The target is a bacterial 8-oxo-dGTP diphosphatase.

Target sequence: MDHHHVAIALISRHGRWLVQQRRAGVPLAGSWEFPGGKVEAGESGATALLREVMEEVGMAVTIDRALPPLTHDYADRRVTLHPFVCTATDAPVACEGQLLRWVTAEELANLEIPAANRALLSHLQAGEGAR

Starting nanobody, numbered sequentially along the chain: QVQLVESGGGLVQPGRSLRLSCAASGYTGNFGLMAWYRQAPGKQRELVASISINGNTFYADSVKGRFTISRDNGKNTVYLQMNSLKPEDTAVYYCNVGSRKYWGQGTQVTVSS

Predicted structure:
């Protein structure tokens, strides 16, 4: 069973989180996900995150903190997500032709998202609280 | 097929300038991240500078204030203006696009008196 490590960016602005929808012809096409990508051999999760966010959406983010890794077993692979809470001031660009949205945690809960990502919803709701 | 064409390397005296360019072809759209790396003999390849499609830049501490990265999105081209060159800048410089995915062949920069 292959084991993938994926860094993901939880980029917030005005109570909303940046998500993207996978294009046709890639795994899980049609699902919404956070910007990010595979952590390569010899690379830290933080380095991979910064690199992949710049490639996918063109943003330079500040990492505010890391959340605990989350592991999910699919039928053919194990995926460990390395989530990072981030802020940025520039506008995202859809560098790969993907759809981009700024969503609340409630809106995200109603979108089609990968099973591994559903465990993150409680963190987003807690971070945005009723305050 | 993505192809990278690098130019602008050479032999120069310390304190002089060079401008590297790298044009990417065979790709529809623009790369989100374009970068220059370098590798000196016996050393690991290191990131020198990168620039996002939004214009966000990064510079290695060793080149900060002397080198300037820029890009022309209409031409899918990335540039590196290298001022105040030092012998320590001697290396093969590699163009990179697609977040470490596509690499040029490298161009030699030699700074020697």
């Amino acid at each position: 069973m292959d084991h993938h490590h994926v860094a993901i960016a939880l980029i917030s602005r005005h109570g909303r989180w940046l998500v993207q929808q996978r294009r046709a012809g890639v795994p899980l096409a049609g699902s919404w996900e956070f910007p990010g990508g595979k952590v390569e051999a010899g690379e830290s999760g933080a380095t991979a995150l910064l690199r992949e966010v710049m490639e996918e959406v063109g943003m330079a983010v500040t990492i505010d903190r890391a959340l605990p890794p989350l592991t999910h077993d699919y039928a053919d692979r194990r995926v460990t997500l390395h989530p990072f809470v981030c802020t940025a001031t520039d506008a995202p660009v859809a560098c790969e032709g993907q759809l981009l949205r700024w969503v609340t945690a409630e809106e995200l809960a109603n979108l089609e998202i990968p099973a591994a990502n559903r465990a993150l919803l409680s963190h987003l709701q807690a971070g945005e609280g009723a305050r | 097929q993505v192809q990278l064409v690098e130019s602008g390397g050479g032999l120069v005296q310390p304190g002089r300038s060079l401008r590297l360019s790298c044009a990417a072809s065979g790709y529809t759209g623009n790369f989100g991240l374009m970068a220059w790396y370098r590798q000196a003999p016996g050393k690991q390849r290191e990131l020198v500078a990168s620039i996002s499609i939004n214009g966000n830049t990064f510079y290695a501490d060793s080149v900060k204030g002397r080198f300037t990265i820029s890009r022309d999105n209409g031409k899918n081209t990335v540039y590196l203006q290298m001022n105040s060159l030092k012998p320590e800048d001697t290396a093969v410089y590699y163009c990179n696009v697609g977040s470490r995915k596509y690499w040029g062949q490298g161009t030699q920069v030699t700074v020697s008196s």

Every structure and outcome here is a computational prediction, not an assay result.

## Glutamine at 52

Were the binder to carry S52->Q, how would it fare? Likely worse than the reference, our starting design. In CDR2, S52 rests against the target's M54 and G58 and hydrogen-bonds to the G58 backbone. Glutamine leaves the model without a reliable pose, perhaps because it is too long to sit so close to a backbone.

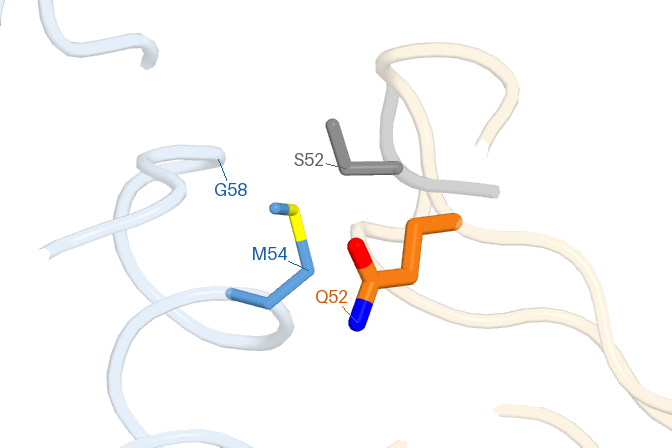
S52->Q beside the target's M54 and G58, with the old side chain gray, the new one orange and target residues blue. Dashes in these pictures mark polar contacts in a single prediction; some don't hold up in repeat predictions, and the text doesn't count them.

## Aspartate at 54

Is the interaction likely to be reinforced by N54->D? No, likely undermined. N54, in CDR2, hydrogen-bonds to the target's D90 and the backbones of G58 and A91. The variant has no convincing pose, plausibly because aspartate gives up a hydrogen-bond donor and brings negative charge near D90.

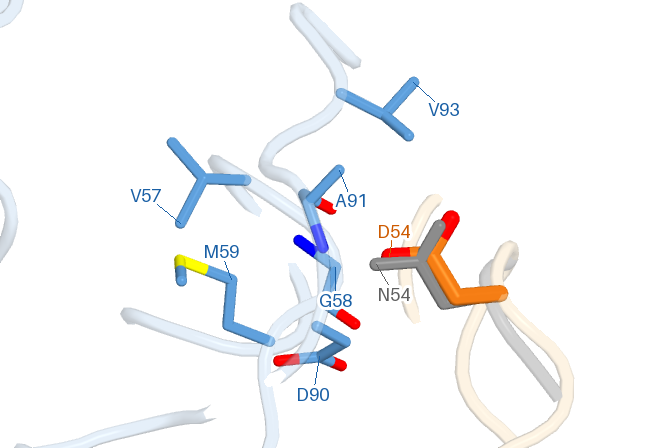
N54->D, laid onto the earlier pose, with the target's G58, D90 and A91.

## Tyrosine at 56

How does N56->Y stack up on predicted binding? Behind the reference. This CDR2 asparagine lies against the target's A60 and hydrogen-bonds to D90 and the G58 backbone. A bulky ring probably cannot reproduce those bonds, and the pose becomes uncertain.

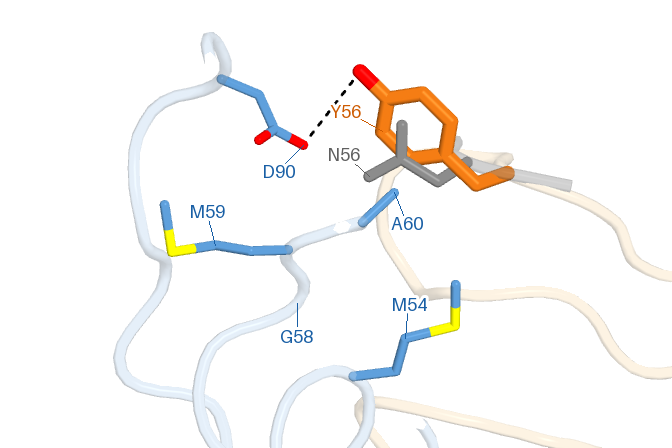
N56->Y with the target's G58, A60 and D90.

## Arginine at 33, glutamine at 54

How does L33->R + N54->Q affect the binder? It probably underperforms the reference. L33, in CDR1, leans on the target's M54 and E55, while N54 bonds to its loops. No trustworthy pose emerges, and either the new charge or the longer amide could be responsible.

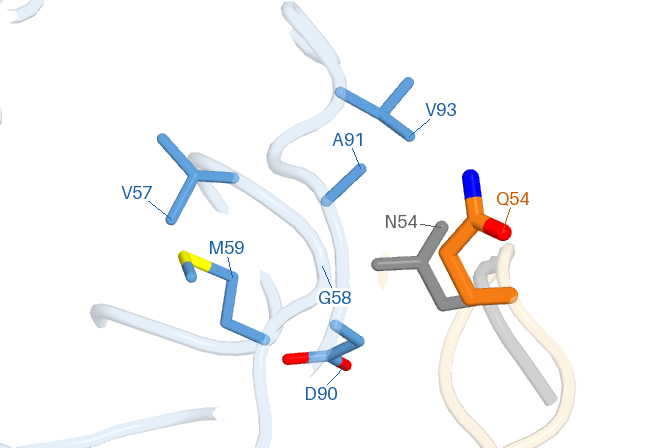
N54->Q, laid onto the earlier pose, with the target's G58, D90 and A91.

## Leucine at 52

Is the S52->L variant predicted to bind less well than the reference? Yes, weaker binding is predicted, with no settled pose. Leucine might seem a good partner for the target's M54, but it adds bulk and cannot make serine's hydrogen bond to G58.

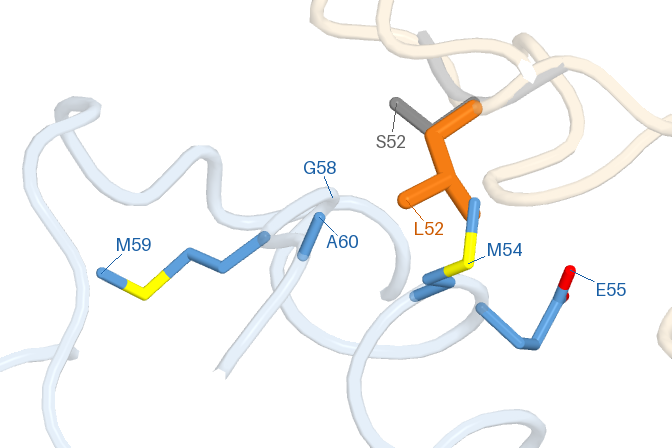
S52->L, laid onto the earlier pose, with the target's M54 and G58.

## Glutamate at 29

How would a binder carrying G29->E fare? Likely far better, and it becomes the reference. Neither residue at this CDR1 position makes steady contact with the target, but the pose shifts. The binder's L33 now meets the target's C95, framework L47 meets R51, and N56 meets M54. Backbone hydrogen bonds from the binder's G32 and L33 to E55 disappear, as does the bond from N54 to G58.

The benefit looks indirect. Replacing a flexible glycine may reshape the loop, though the contacts don't establish that.

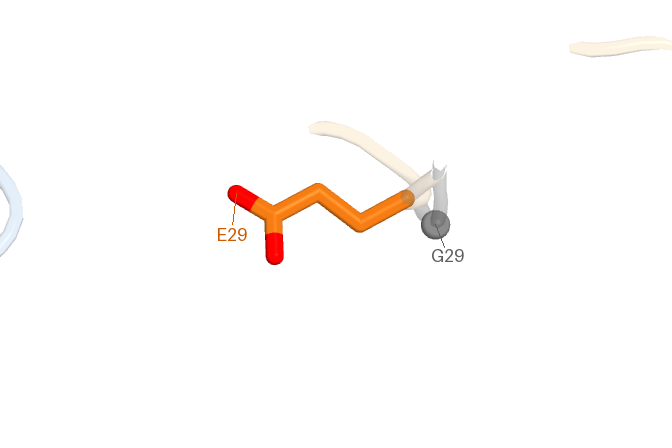
G29->E, with the old binder laid onto the new pose and no target residue close enough to draw.

## Isoleucine at 52

Does S52->I strengthen the modelled interaction? No, it likely undermines it severely. In the shifted pose, S52 still touches and hydrogen-bonds to the target's G58. Isoleucine gives no dependable pose, again suggesting little room here.

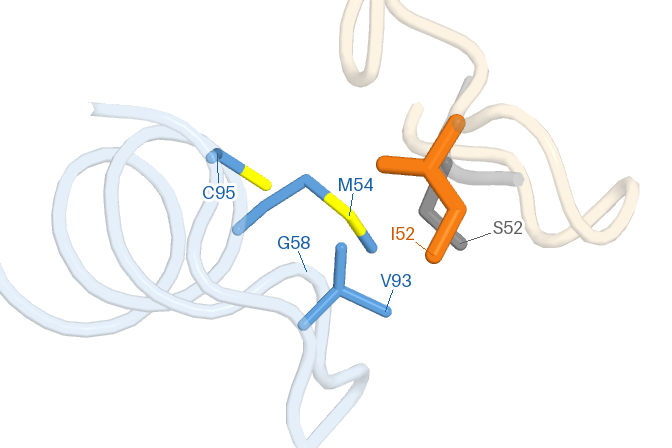
S52->I with the target's M54, G58, V93 and C95.

## Alanine at 52, arginine at 99

Where does S52->A + S99->R stand on predicted binding? Behind the reference. A52 stays against the target's G58 but loses the hydrogen bond. In CDR3, S99 bonded to the backbones of the target's E55 and C95, whereas R99 forms salt bridges with E52, E55, E56 and E96. The binder's N54 also switches a backbone bond from A91 to G58. The new charge pairs look attractive, yet the combination loses, and neither mutation can be singled out.

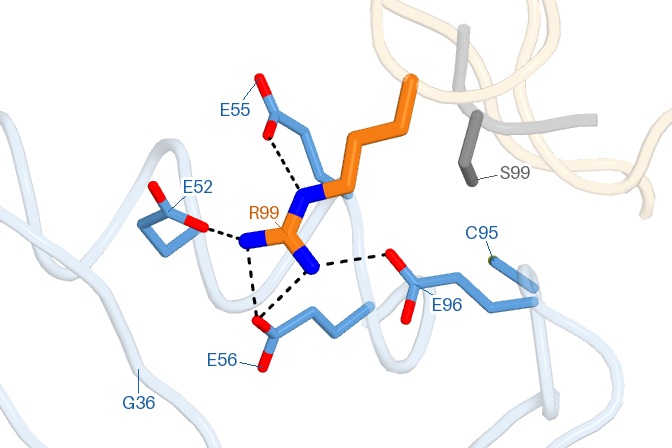
S99->R with the target's E52, E55, E56 and E96.

## Glycine at 100

What does R100->G do to the binder? It probably underperforms the reference. R100, in CDR3, forms a salt bridge with the target's E55 while sitting near the like-charged R51. Glycine makes no steady contact, so the bridge seems worth more than any relief from repulsion.

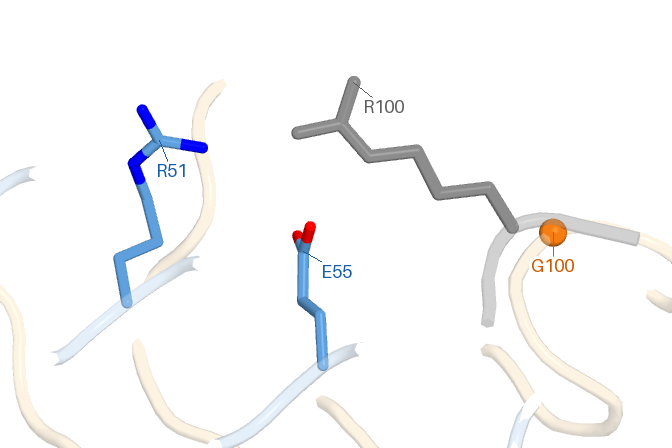
R100->G with the target's R51 and E55.

## Alanine at 52, proline at 100

Is weaker binding expected from S52->A + R100->P? Yes, much weaker binding is expected, and no clear pose forms. The pair removes the groups that bond to the target's G58 and E55, and proline may also distort CDR3. Their separate costs are unknown.

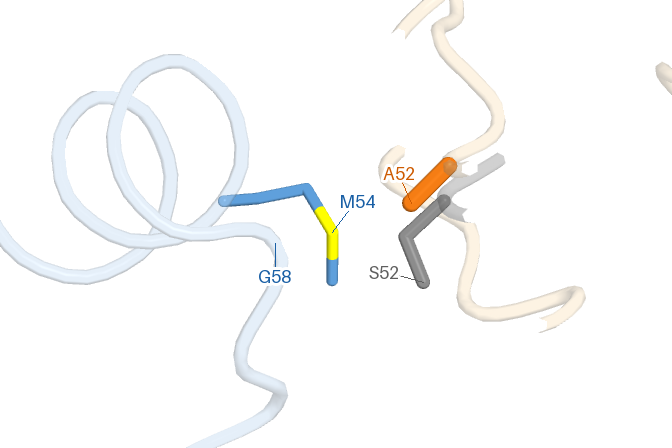
S52->A with the target's M54 and G58.

## Tryptophan at 58

How would the binder fare with F58->W? Likely far worse than the reference. F58, in CDR2, nestles against L50, R51 and M54 on the target's helix. Tryptophan keeps the aromatic character but yields no reliable pose, suggesting that the larger ring doesn't fit.

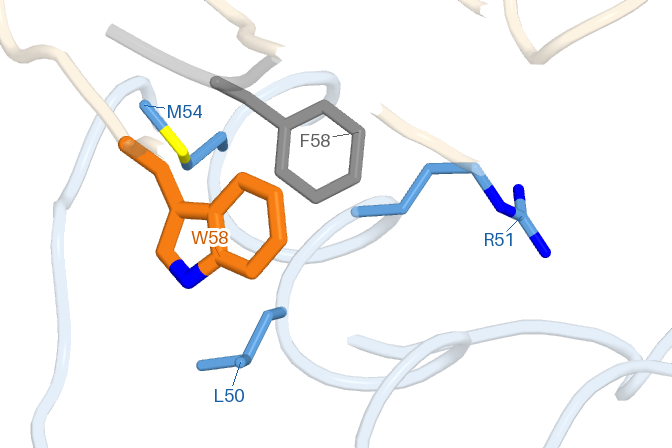
F58->W with the target's L50, R51 and M54.

## Aspartate at 32, glycine at 100

Is G32->D + R100->G likely to reinforce the interaction? No, it is likely much weakened, with no credible pose. G32, in CDR1, only grazes the target's V93 and C95, and R100 supplied the bridge to E55. R100->G alone cost less, so aspartate probably adds harm by placing charge against a nonpolar patch.

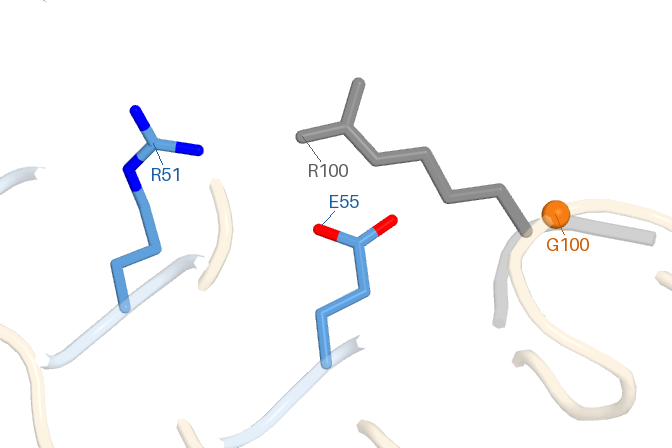
R100->G, laid onto the earlier pose, with the target's R51 and E55.

## Alanine at 99

How does S99->A compare on predicted binding? Roughly level with the reference, which stays unchanged. Serine hydrogen-bonds to the backbones of the target's E55 and C95 and rests on E96, while alanine just brushes all three. Those bonds apparently contribute little.

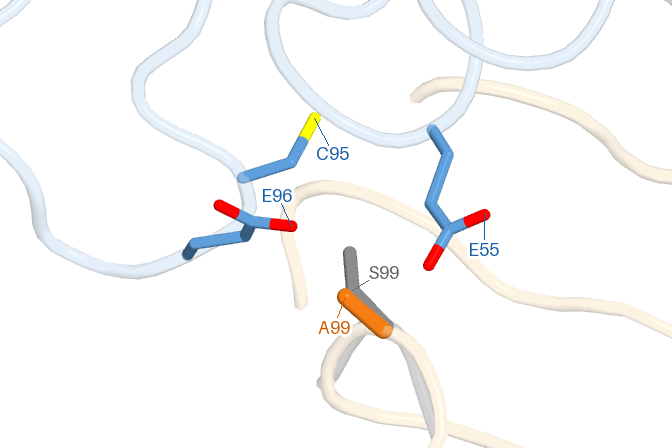
S99->A with the target's E55, C95 and E96.

## Valine at 98

What is the effect of G98->V? The variant probably underperforms by a wide margin. G98, in CDR3, makes only glancing contact with the target's C95, yet valine leaves the pose unresolved. The loop may need glycine's small size or backbone freedom.

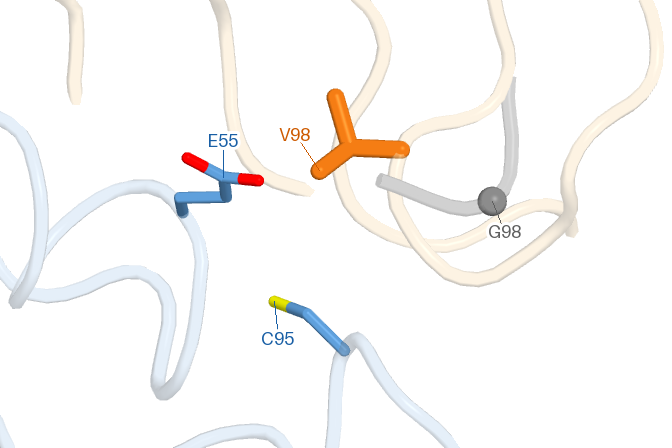
G98->V, laid onto the earlier pose, with the target's E55 and C95.

## Tryptophan at 100

Would the R100->W variant be expected to bind less well? Yes, far weaker binding is predicted. Tryptophan trades the salt bridge for a faint touch on the target's E55, and the binder's S99 loses its bond to that residue's backbone. As with glycine, the missing positive charge is a plausible cause.

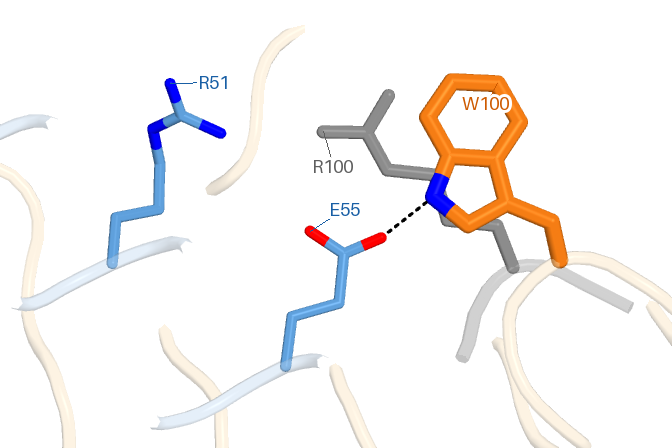
R100->W with the target's R51 and E55.

## Aspartate at 98

Were the binder to carry G98->D, how would it do? Likely worse than the reference. Aspartate skims the target's C95 just as glycine did, so the contacts don't explain the drop. Together with valine, it hints that the loop prefers glycine.

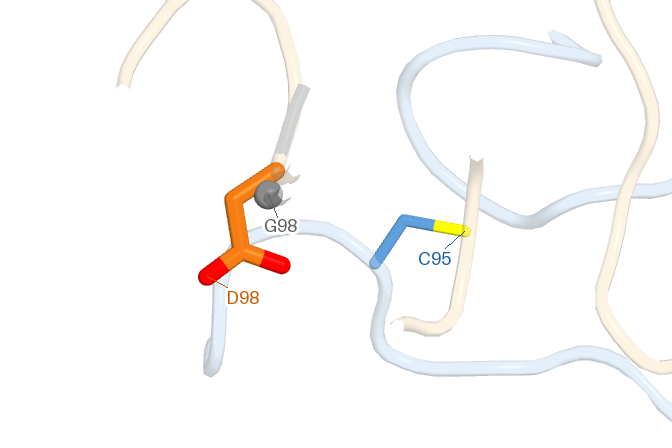
G98->D with the target's C95.

## Leucine at 32

Is the interaction likely to be reinforced by G32->L? Yes, likely reinforced, and this variant becomes the reference. Leucine settles against the target's V93 and C95, which glycine hardly reached. That nonpolar contact appears to outweigh the loss of the hydrogen bond from the binder's N54 to A91.

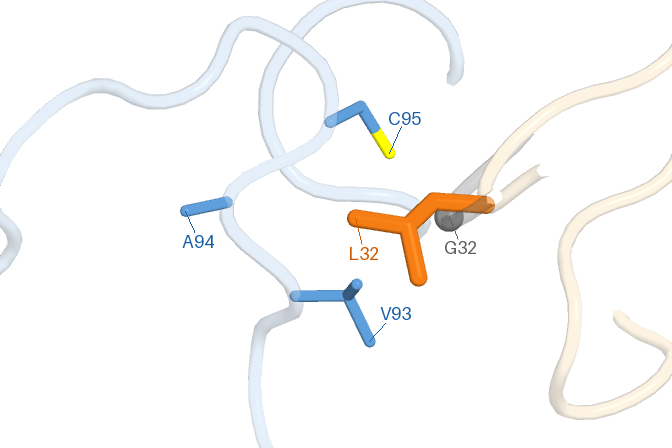
G32->L with the target's V93, A94 and C95.

## Isoleucine at 50, valine at 99

How does S50->I + S99->V stack up on predicted binding? Ahead of the reference, so both mutations stay. In the reference, both serines make only light contact. Now I50, in CDR2, presses on the target's M54, and V99 on E55. The binder's F58 also reaches T47, while L32 lets go of C95 and I53 of V93. Closer packing against the helix may explain the gain, but neither mutation was tried alone.

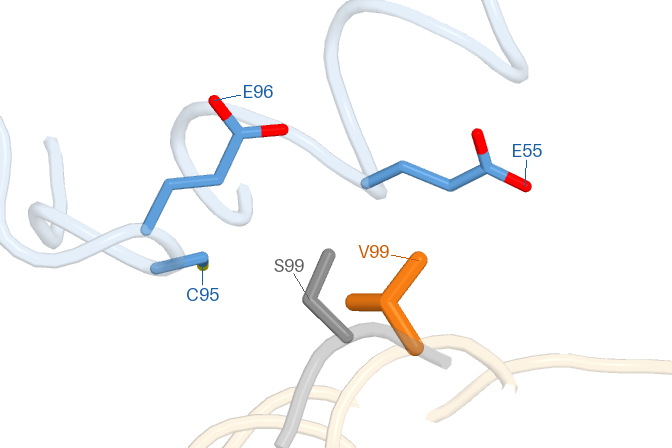
S99->V with the target's E55, C95 and E96.

## What the target wants

The best design carries G29->E + G32->L + S50->I + S99->V and is predicted to bind far better than the start, in a confident pose.

Final sequence: QVQLVESGGGLVQPGRSLRLSCAASGYTENFLLMAWYRQAPGKQRELVAIISINGNTFYADSVKGRFTISRDNGKNTVYLQMNSLKPEDTAVYYCNVGVRKYWGQGTQVTVSS

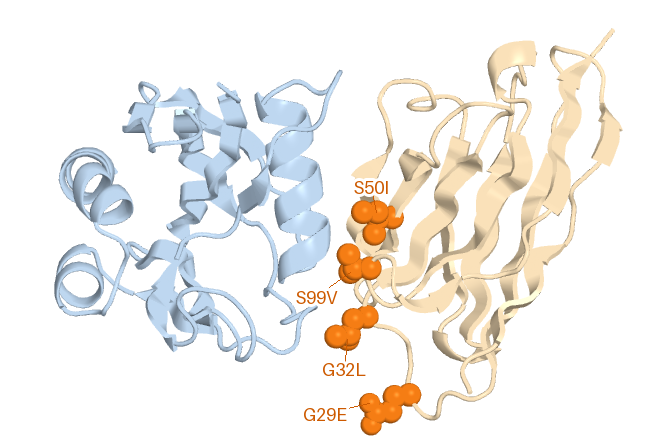
The final complex, with the target pale blue, the binder pale orange and side chains that differ from the start as orange spheres.

The predictions favor nonpolar side chains along the target's helix from T47 to E55. The binder's L33, I50 and F58 gather around M54, L47 covers R51, and V99 rests on E55. Leucine at binder position 32 suits the neighboring loop at V93.

They also favor a few polar and small residues. The binder's N56 hydrogen-bonds to the target's G58 backbone and D90, and R100 pairs with E55. Position 52 does best as a small serine against G58, and 98 as glycine. Glutamate at 29 helps without steady contact, apparently through the pose.

The predictions argue against bulk at binder positions 52 and 56, a larger ring at 58, aspartate at 54 and probably 32, and giving up G98 or R100. Added size pays off only in select places, where a light touch can become a snug nonpolar contact.